Designing a nanobody against a helical face of an ABM domain protein

The site posed a problem of mixed chemistry. On this ABM domain-containing protein from Methanobacterium, a largely helical surface set aromatic rings among acidic, basic and neutral polar side chains. A binder had to cover the greasy parts without leaving buried polar groups unpartnered. All structures and binding effects described here were computed, not measured.

Target sequence: MVHVLGQLKLESYTKWKTFFDERSATRKESGSKEAHLFRNLDDQNEVMILFEWDNIENARKYMESDNLRKYLQNAGAQIINITYLDEQETTV

Starting nanobody: QVQLQESGGGLVQAGGSLRLSCAASGITFKDNILAWYRQTPGKQRERIAIILDTGITRYVDSVKGRFTISRDDAKNTMYLQMNSLIPEDTAVYYCNLEDYTKNGLEDFWGRGTQVTVSS

Numbering runs sequentially along each chain rather than by an antibody scheme, and every mutation was in the nanobody.

The first step combined R58→H in CDR2 with Y100→I in CDR3. Neither old residue had definable contacts, since the starting design had no reliable pose. Predicted binding was greatly improved, and this became the running best. H58 lay against target E29 and hydrogen-bonded to its backbone, while I100 rested on target K70 and Y71. The credit could not be divided.

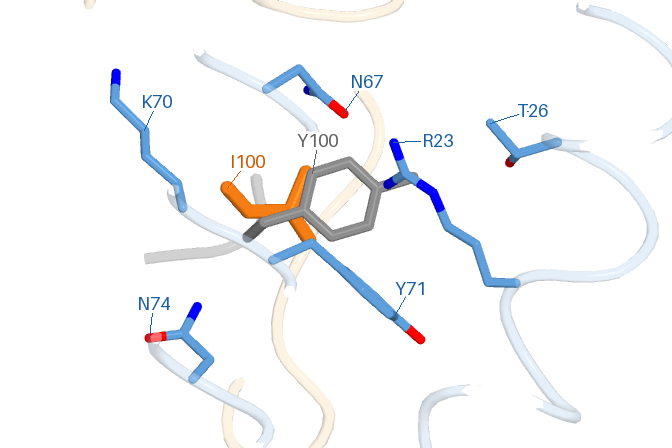
Y100→I near target K70 and Y71, with the old side chain gray, the new one orange and target residues blue. Each close-up shows one of several predicted models, with close polar atoms joined by dashes; the text counts only contacts that most of the models share.

H58→Y then replaced the histidine bonded to target E29. The variant scored far below the running best and had no dependable pose. The longer phenol may have been unable to reproduce histidine's hydrogen-bond geometry.

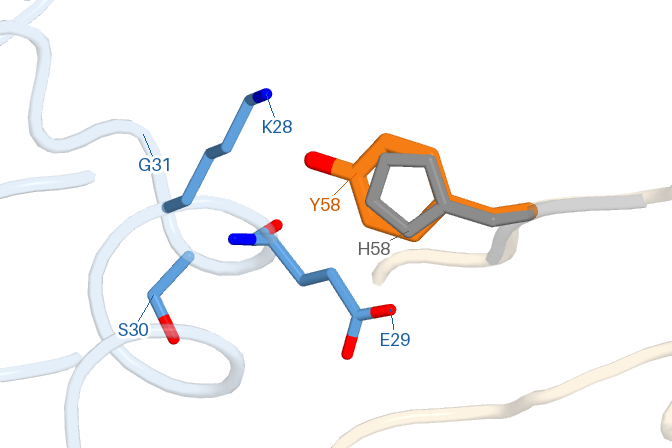
H58→Y, overlaid on the earlier pose, near target E29 and S30.

In CDR1, D31→T changed an aspartate that lay against target D66 and hydrogen-bonded through its backbone to target N67. The predicted effect was positive, and the mutation was kept. Threonine preserved both contacts, and binder L105 gained a backbone hydrogen bond to target E22. Relief of repulsion between the two carboxylates was the likely reason.

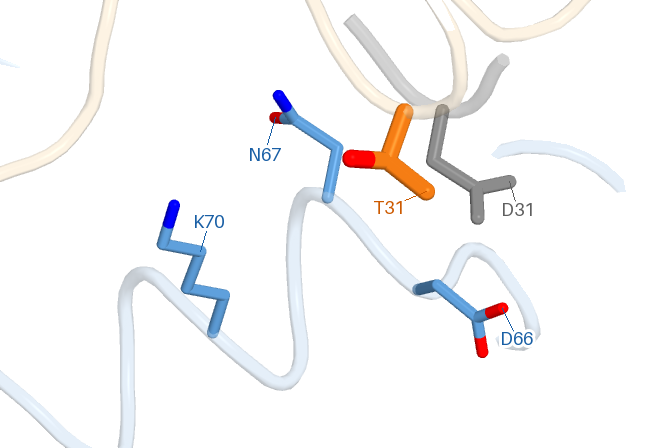
D31→T near target D66, N67 and K70.

H58→K came next with G104→L, altering the partner of target E29 and a CDR3 glycine that grazed target F19 and E22. Predicted binding was sharply reduced, with no settled pose. Lysine might have been a poor substitute for the ring, or leucine might have strained the loop.

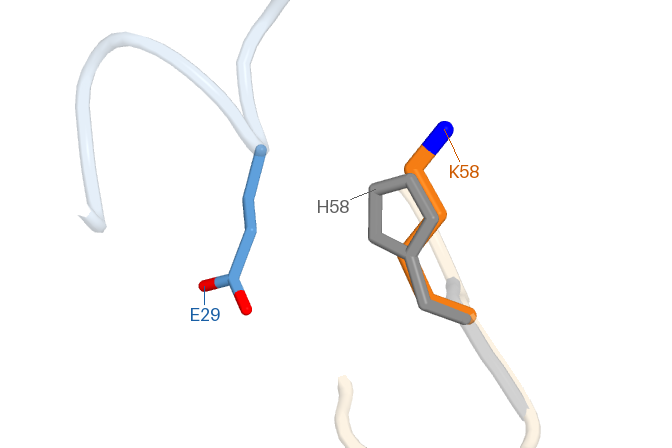
H58→K, overlaid on the earlier pose, beside target E29.

I50→F enlarged a CDR2 residue that only brushed target E29. This design underperformed in silico and was dropped. The ring packed against target E29 and the binder gained contacts around target D66 and N67, but binder L52 lost target E29 and S30. The trade was apparently unfavorable.

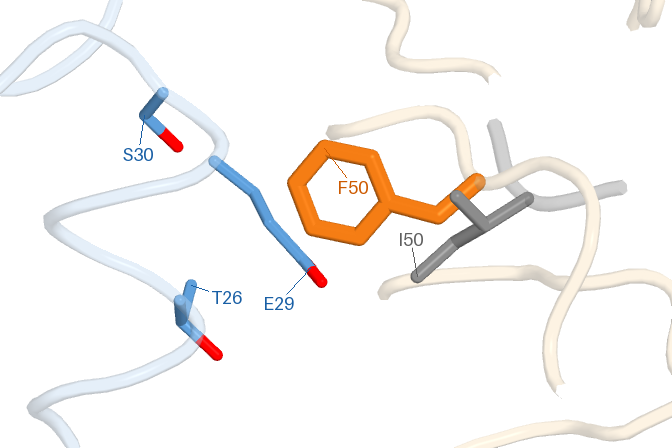
I50→F near target T26, E29 and S30.

L52→W and D53→L changed CDR2 neighbors, the first resting on target E29 and S30, the second on target N67. The predicted effect was strongly negative, and the pose became uncertain. Excess bulk or the loss of a polar group could have been responsible.

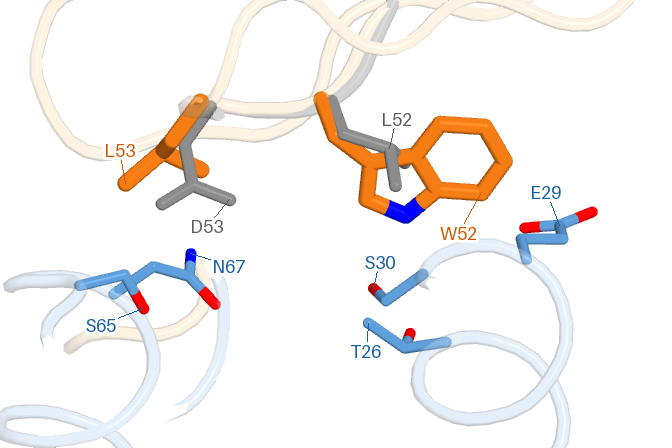
L52→W and D53→L, overlaid on the earlier pose, near target E29, S30 and N67.

L52→A trimmed the same leucine away from target E29 and S30. It scored far below the running best, without a credible pose. A methyl group probably covered too little of the surface.

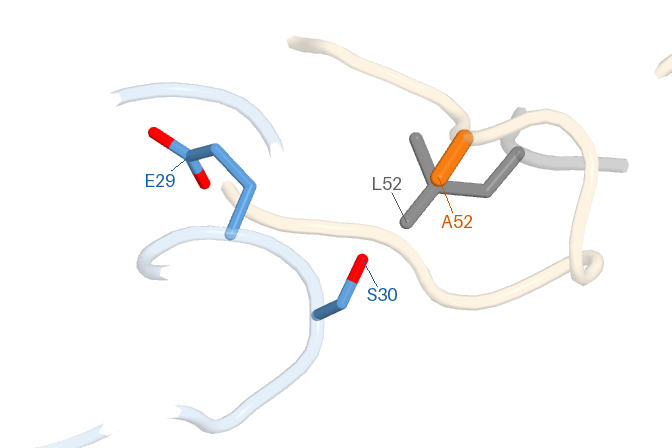
L52→A beside target E29 and S30.

I33→L rearranged a CDR1 side chain in slight contact with target T26 and N67. Predicted binding fell steeply, and no clear pose emerged. Such light contacts did not explain the result, though isoleucine's branching near the backbone may have supported the loop.

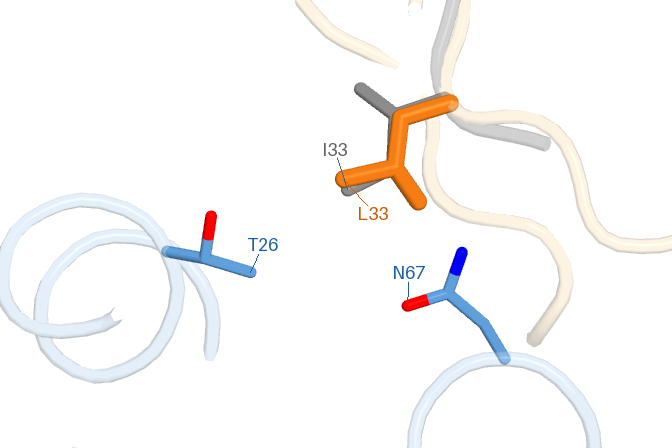
I33→L near target T26 and N67.

I50→Y put a phenol where isoleucine skimmed target E29. The variant underperformed badly in silico and lacked a reliable pose. Since phenylalanine had cost less, the added hydroxyl may have been crowded or left unpartnered.

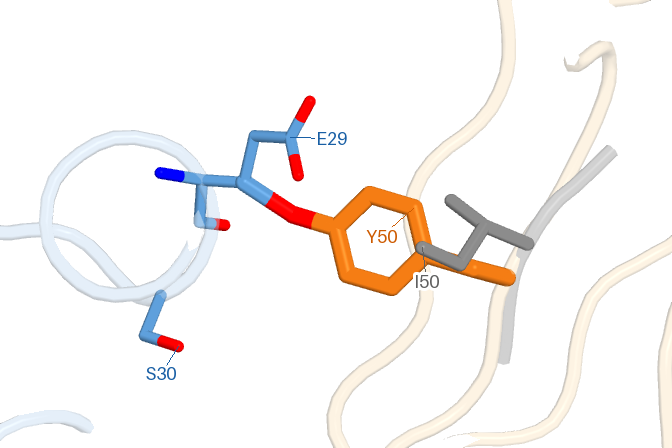
I50→Y beside target E29 and S30.

The next step paired I33→F, at the light contact with target T26 and N67, with D53→K, also against target N67. Predicted binding was much reduced, and the placement was unresolved. Either the large ring or the reversed charge might have disrupted the fit.

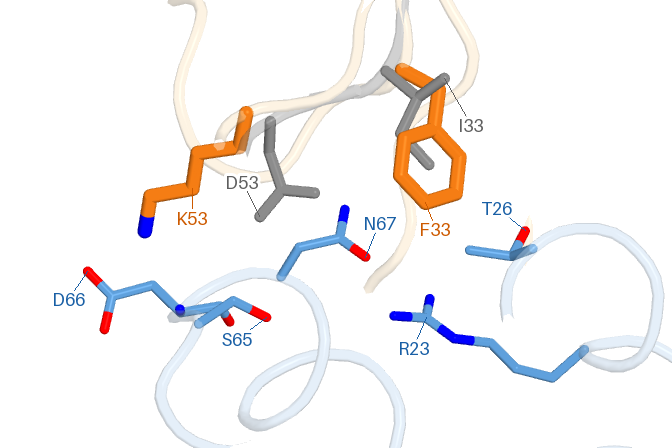
I33→F and D53→K, overlaid on the earlier pose, near target T26, D66 and N67.

T31→K and I100→E introduced charges where threonine met target D66 and N67 and isoleucine touched target N67, K70, Y71 and N74. The pair scored far below the running best, with no convincing pose. Opposite charges were nearby for both, but burying glutamate in a hydrophobic contact may have cost more than pairing could repay.

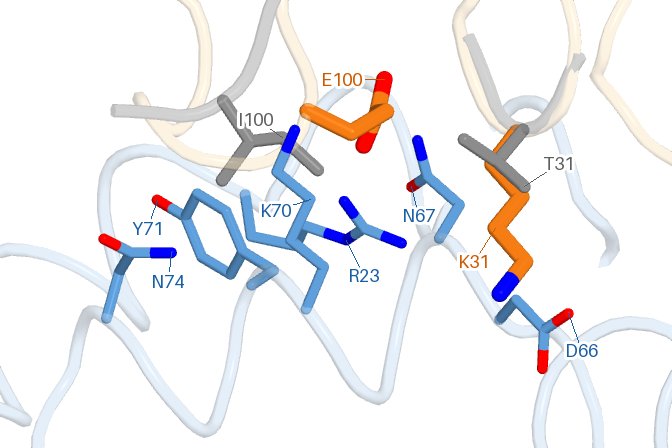
T31→K and I100→E, overlaid on the earlier pose, near target D66, K70 and Y71.

L52→Y offered an aromatic ring in place of the leucine on target E29 and S30. The predicted effect was strongly negative. Tyrosine packed on target T26 and E29 and hydrogen-bonded to the latter, but binder L105 lost its bond to target E22. The ring perhaps shifted the whole binder, so that a local gain was paid for elsewhere.

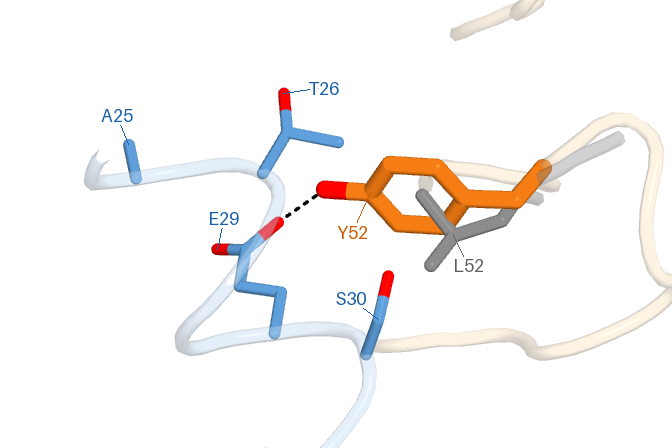
L52→Y near target T26, E29 and S30.

T31→R, beside target D66 and N67, was tried with T101→A, where CDR3 lightly met target F19 and N74. Predicted binding dropped markedly, leaving no trustworthy pose. As with lysine, a long cation may have suited position 31 poorly, although neither was tested alone.

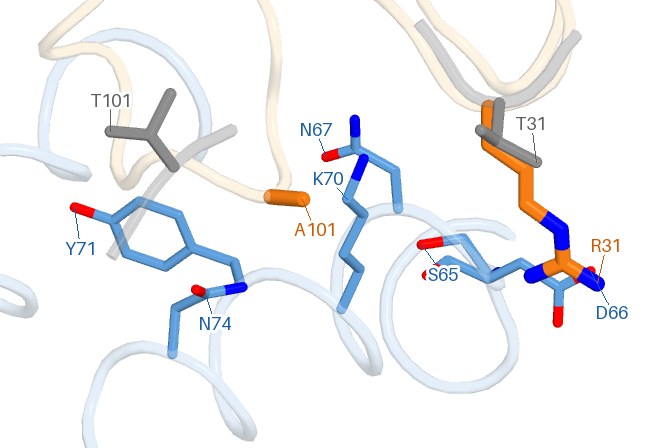
T31→R and T101→A, overlaid on the earlier pose, near target D66, N67 and N74.

L105→V shortened a CDR3 residue that leaned on target E22 and Y71 and bonded to E22 through its backbone. Predicted binding was essentially unchanged, and leucine stayed. Valine scarcely reached either residue, suggesting that these contacts contributed little.

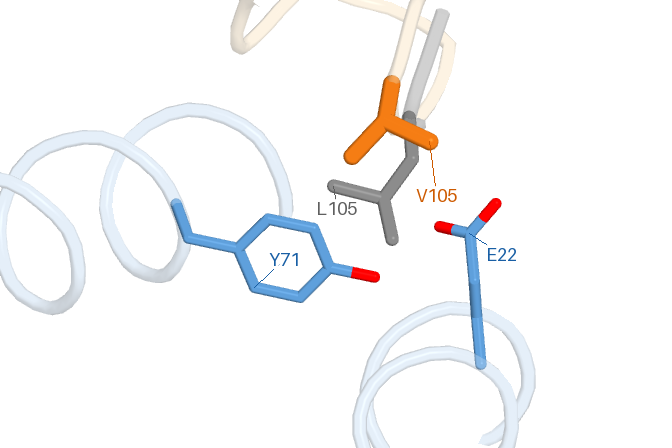
L105→V near target E22 and Y71.

T31→G and D53→S shrank the residues against target D66 and N67. The design fell far below the running best in silico, and its pose was undetermined. Lost packing or a more flexible CDR1 could have been the cause.

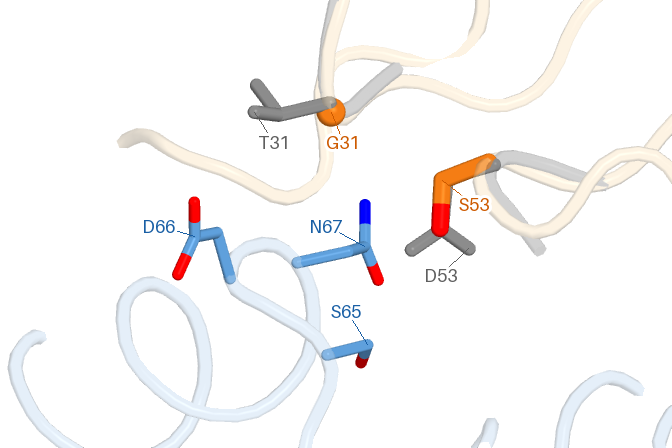
T31→G and D53→S, overlaid on the earlier pose, near target S65, D66 and N67.

F29→I, at a CDR1 position with no persistent target contact, accompanied a return to I50→F at the edge of target E29. Predicted binding was improved, and both mutations were carried forward. F50 packed on target T26 and E29, binder L52 moved from target E29 and S30 to Y62, and binder D53 hydrogen-bonded to target S65, while binder H58 lost its hydrogen bond. Because I50→F alone had been unfavorable, F29→I made the difference in this pairing. I29 had no lasting target contact either, so it probably acted through loop shape.

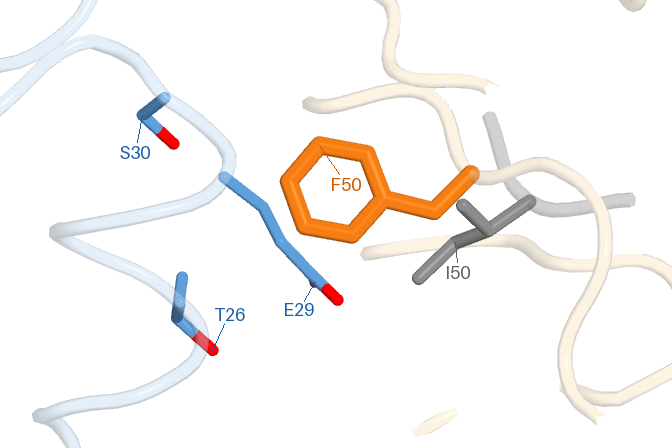
I50→F near target T26, E29 and S30.

G104→R and L105→F enlarged the glycine near target F19 and E22 and the leucine on target E22 and Y71. The variant scored below the running best. F105 added contact with target F19, and binder T31 reached target K70, but R104 found no steady partner. Losing glycine's backbone freedom may have outweighed the gains.

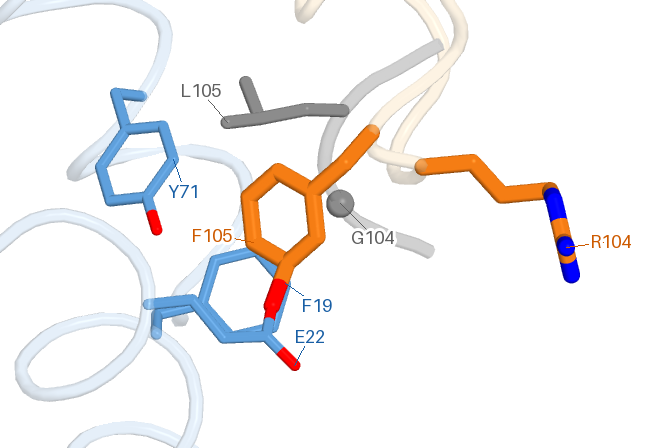
G104→R and L105→F near target F19, E22 and Y71.

D53→N and L105→Q introduced two amides. The aspartate had been hydrogen-bonded to target S65 and the backbone of target D66 and N67, and the leucine had rested on target E22 and Y71. The predicted effect was severely negative, with no secure pose. Asparagine accepts hydrogen bonds less well than a carboxylate, a plausible cause, though glutamine could have contributed.

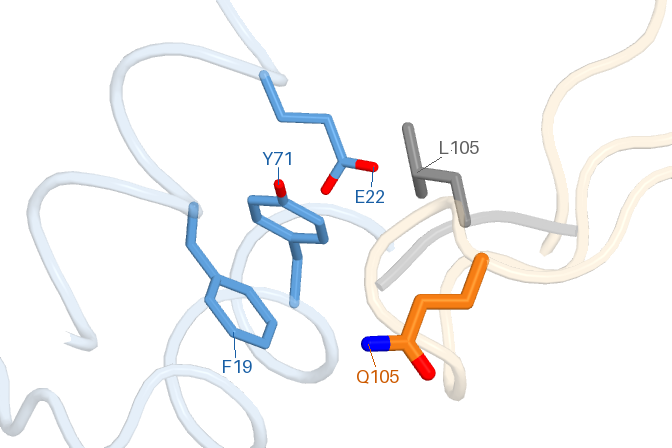
L105→Q, overlaid on the earlier pose, near target F19, E22 and Y71.

I100→W enlarged the residue lying on target N67, K70, Y71 and N74. It outperformed the running best in silico and was kept. Tryptophan packed against target F19, E22, R23 and Y71, and its backbone hydrogen-bonded to target N74. Binder D99 gained a salt bridge with target K70. The broad indole probably bridged the two helical stretches well enough to offset lost contacts at binder T101 and L105 and a closer approach of binder D53 to the like-charged target D66.

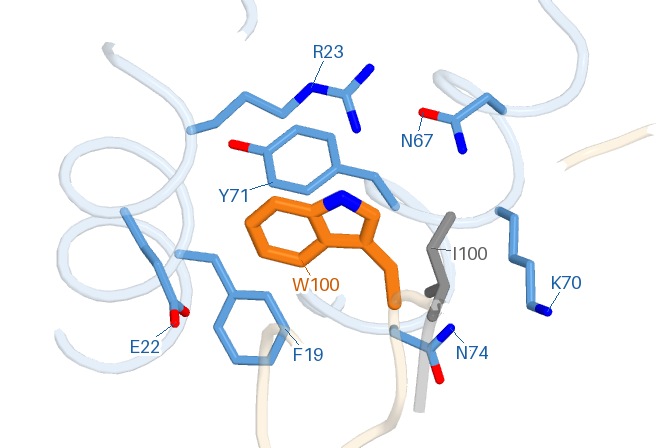
I100→W near target F19, E22, R23, Y71 and N74.

This was the best design overall, carrying F29→I, D31→T, I50→F, R58→H and Y100→W. It had a confidently modelled interface and scored far above the start.

Final nanobody: QVQLQESGGGLVQAGGSLRLSCAASGITIKTNILAWYRQTPGKQRERIAFILDTGITHYVDSVKGRFTISRDDAKNTMYLQMNSLIPEDTAVYYCNLEDWTKNGLEDFWGRGTQVTVSS

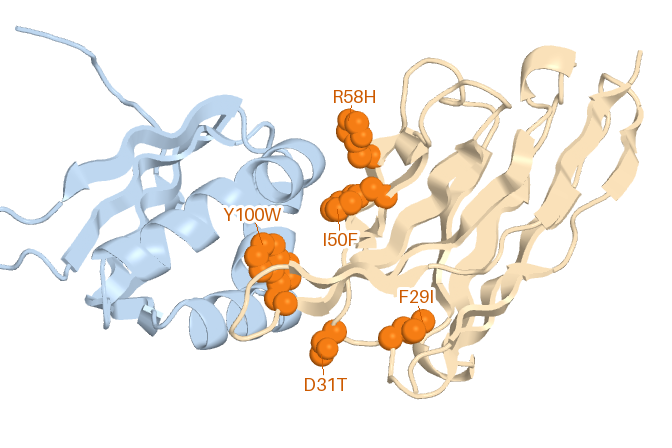
The final complex, with the target pale blue, the binder pale orange and side chains that differ from the start as orange spheres.

The predictions favored tryptophan at binder position 100, against target F19, R23 and Y71, and neutral threonine at 31, near acidic target D66. Around target E29 they favored binder H58 and, when accompanied by I29, F50, with framework R47 supplying a salt bridge. Medium-sized aliphatic binder residues covered the neighboring surface: I33 on target T26 and N67, and L52 and I56 on target Y62. Binder D53 supplied hydrogen bonds around target S65, and binder D99 paired with target K70, while position 105 tolerated a smaller aliphatic residue.

The predictions disfavored tyrosine at binder positions 50, 52 and 58, alanine at 52 and even leucine at 33. Every variant that replaced binder D53 or G104, or put a positive charge at 31, also lost predicted binding, although each carried a second mutation.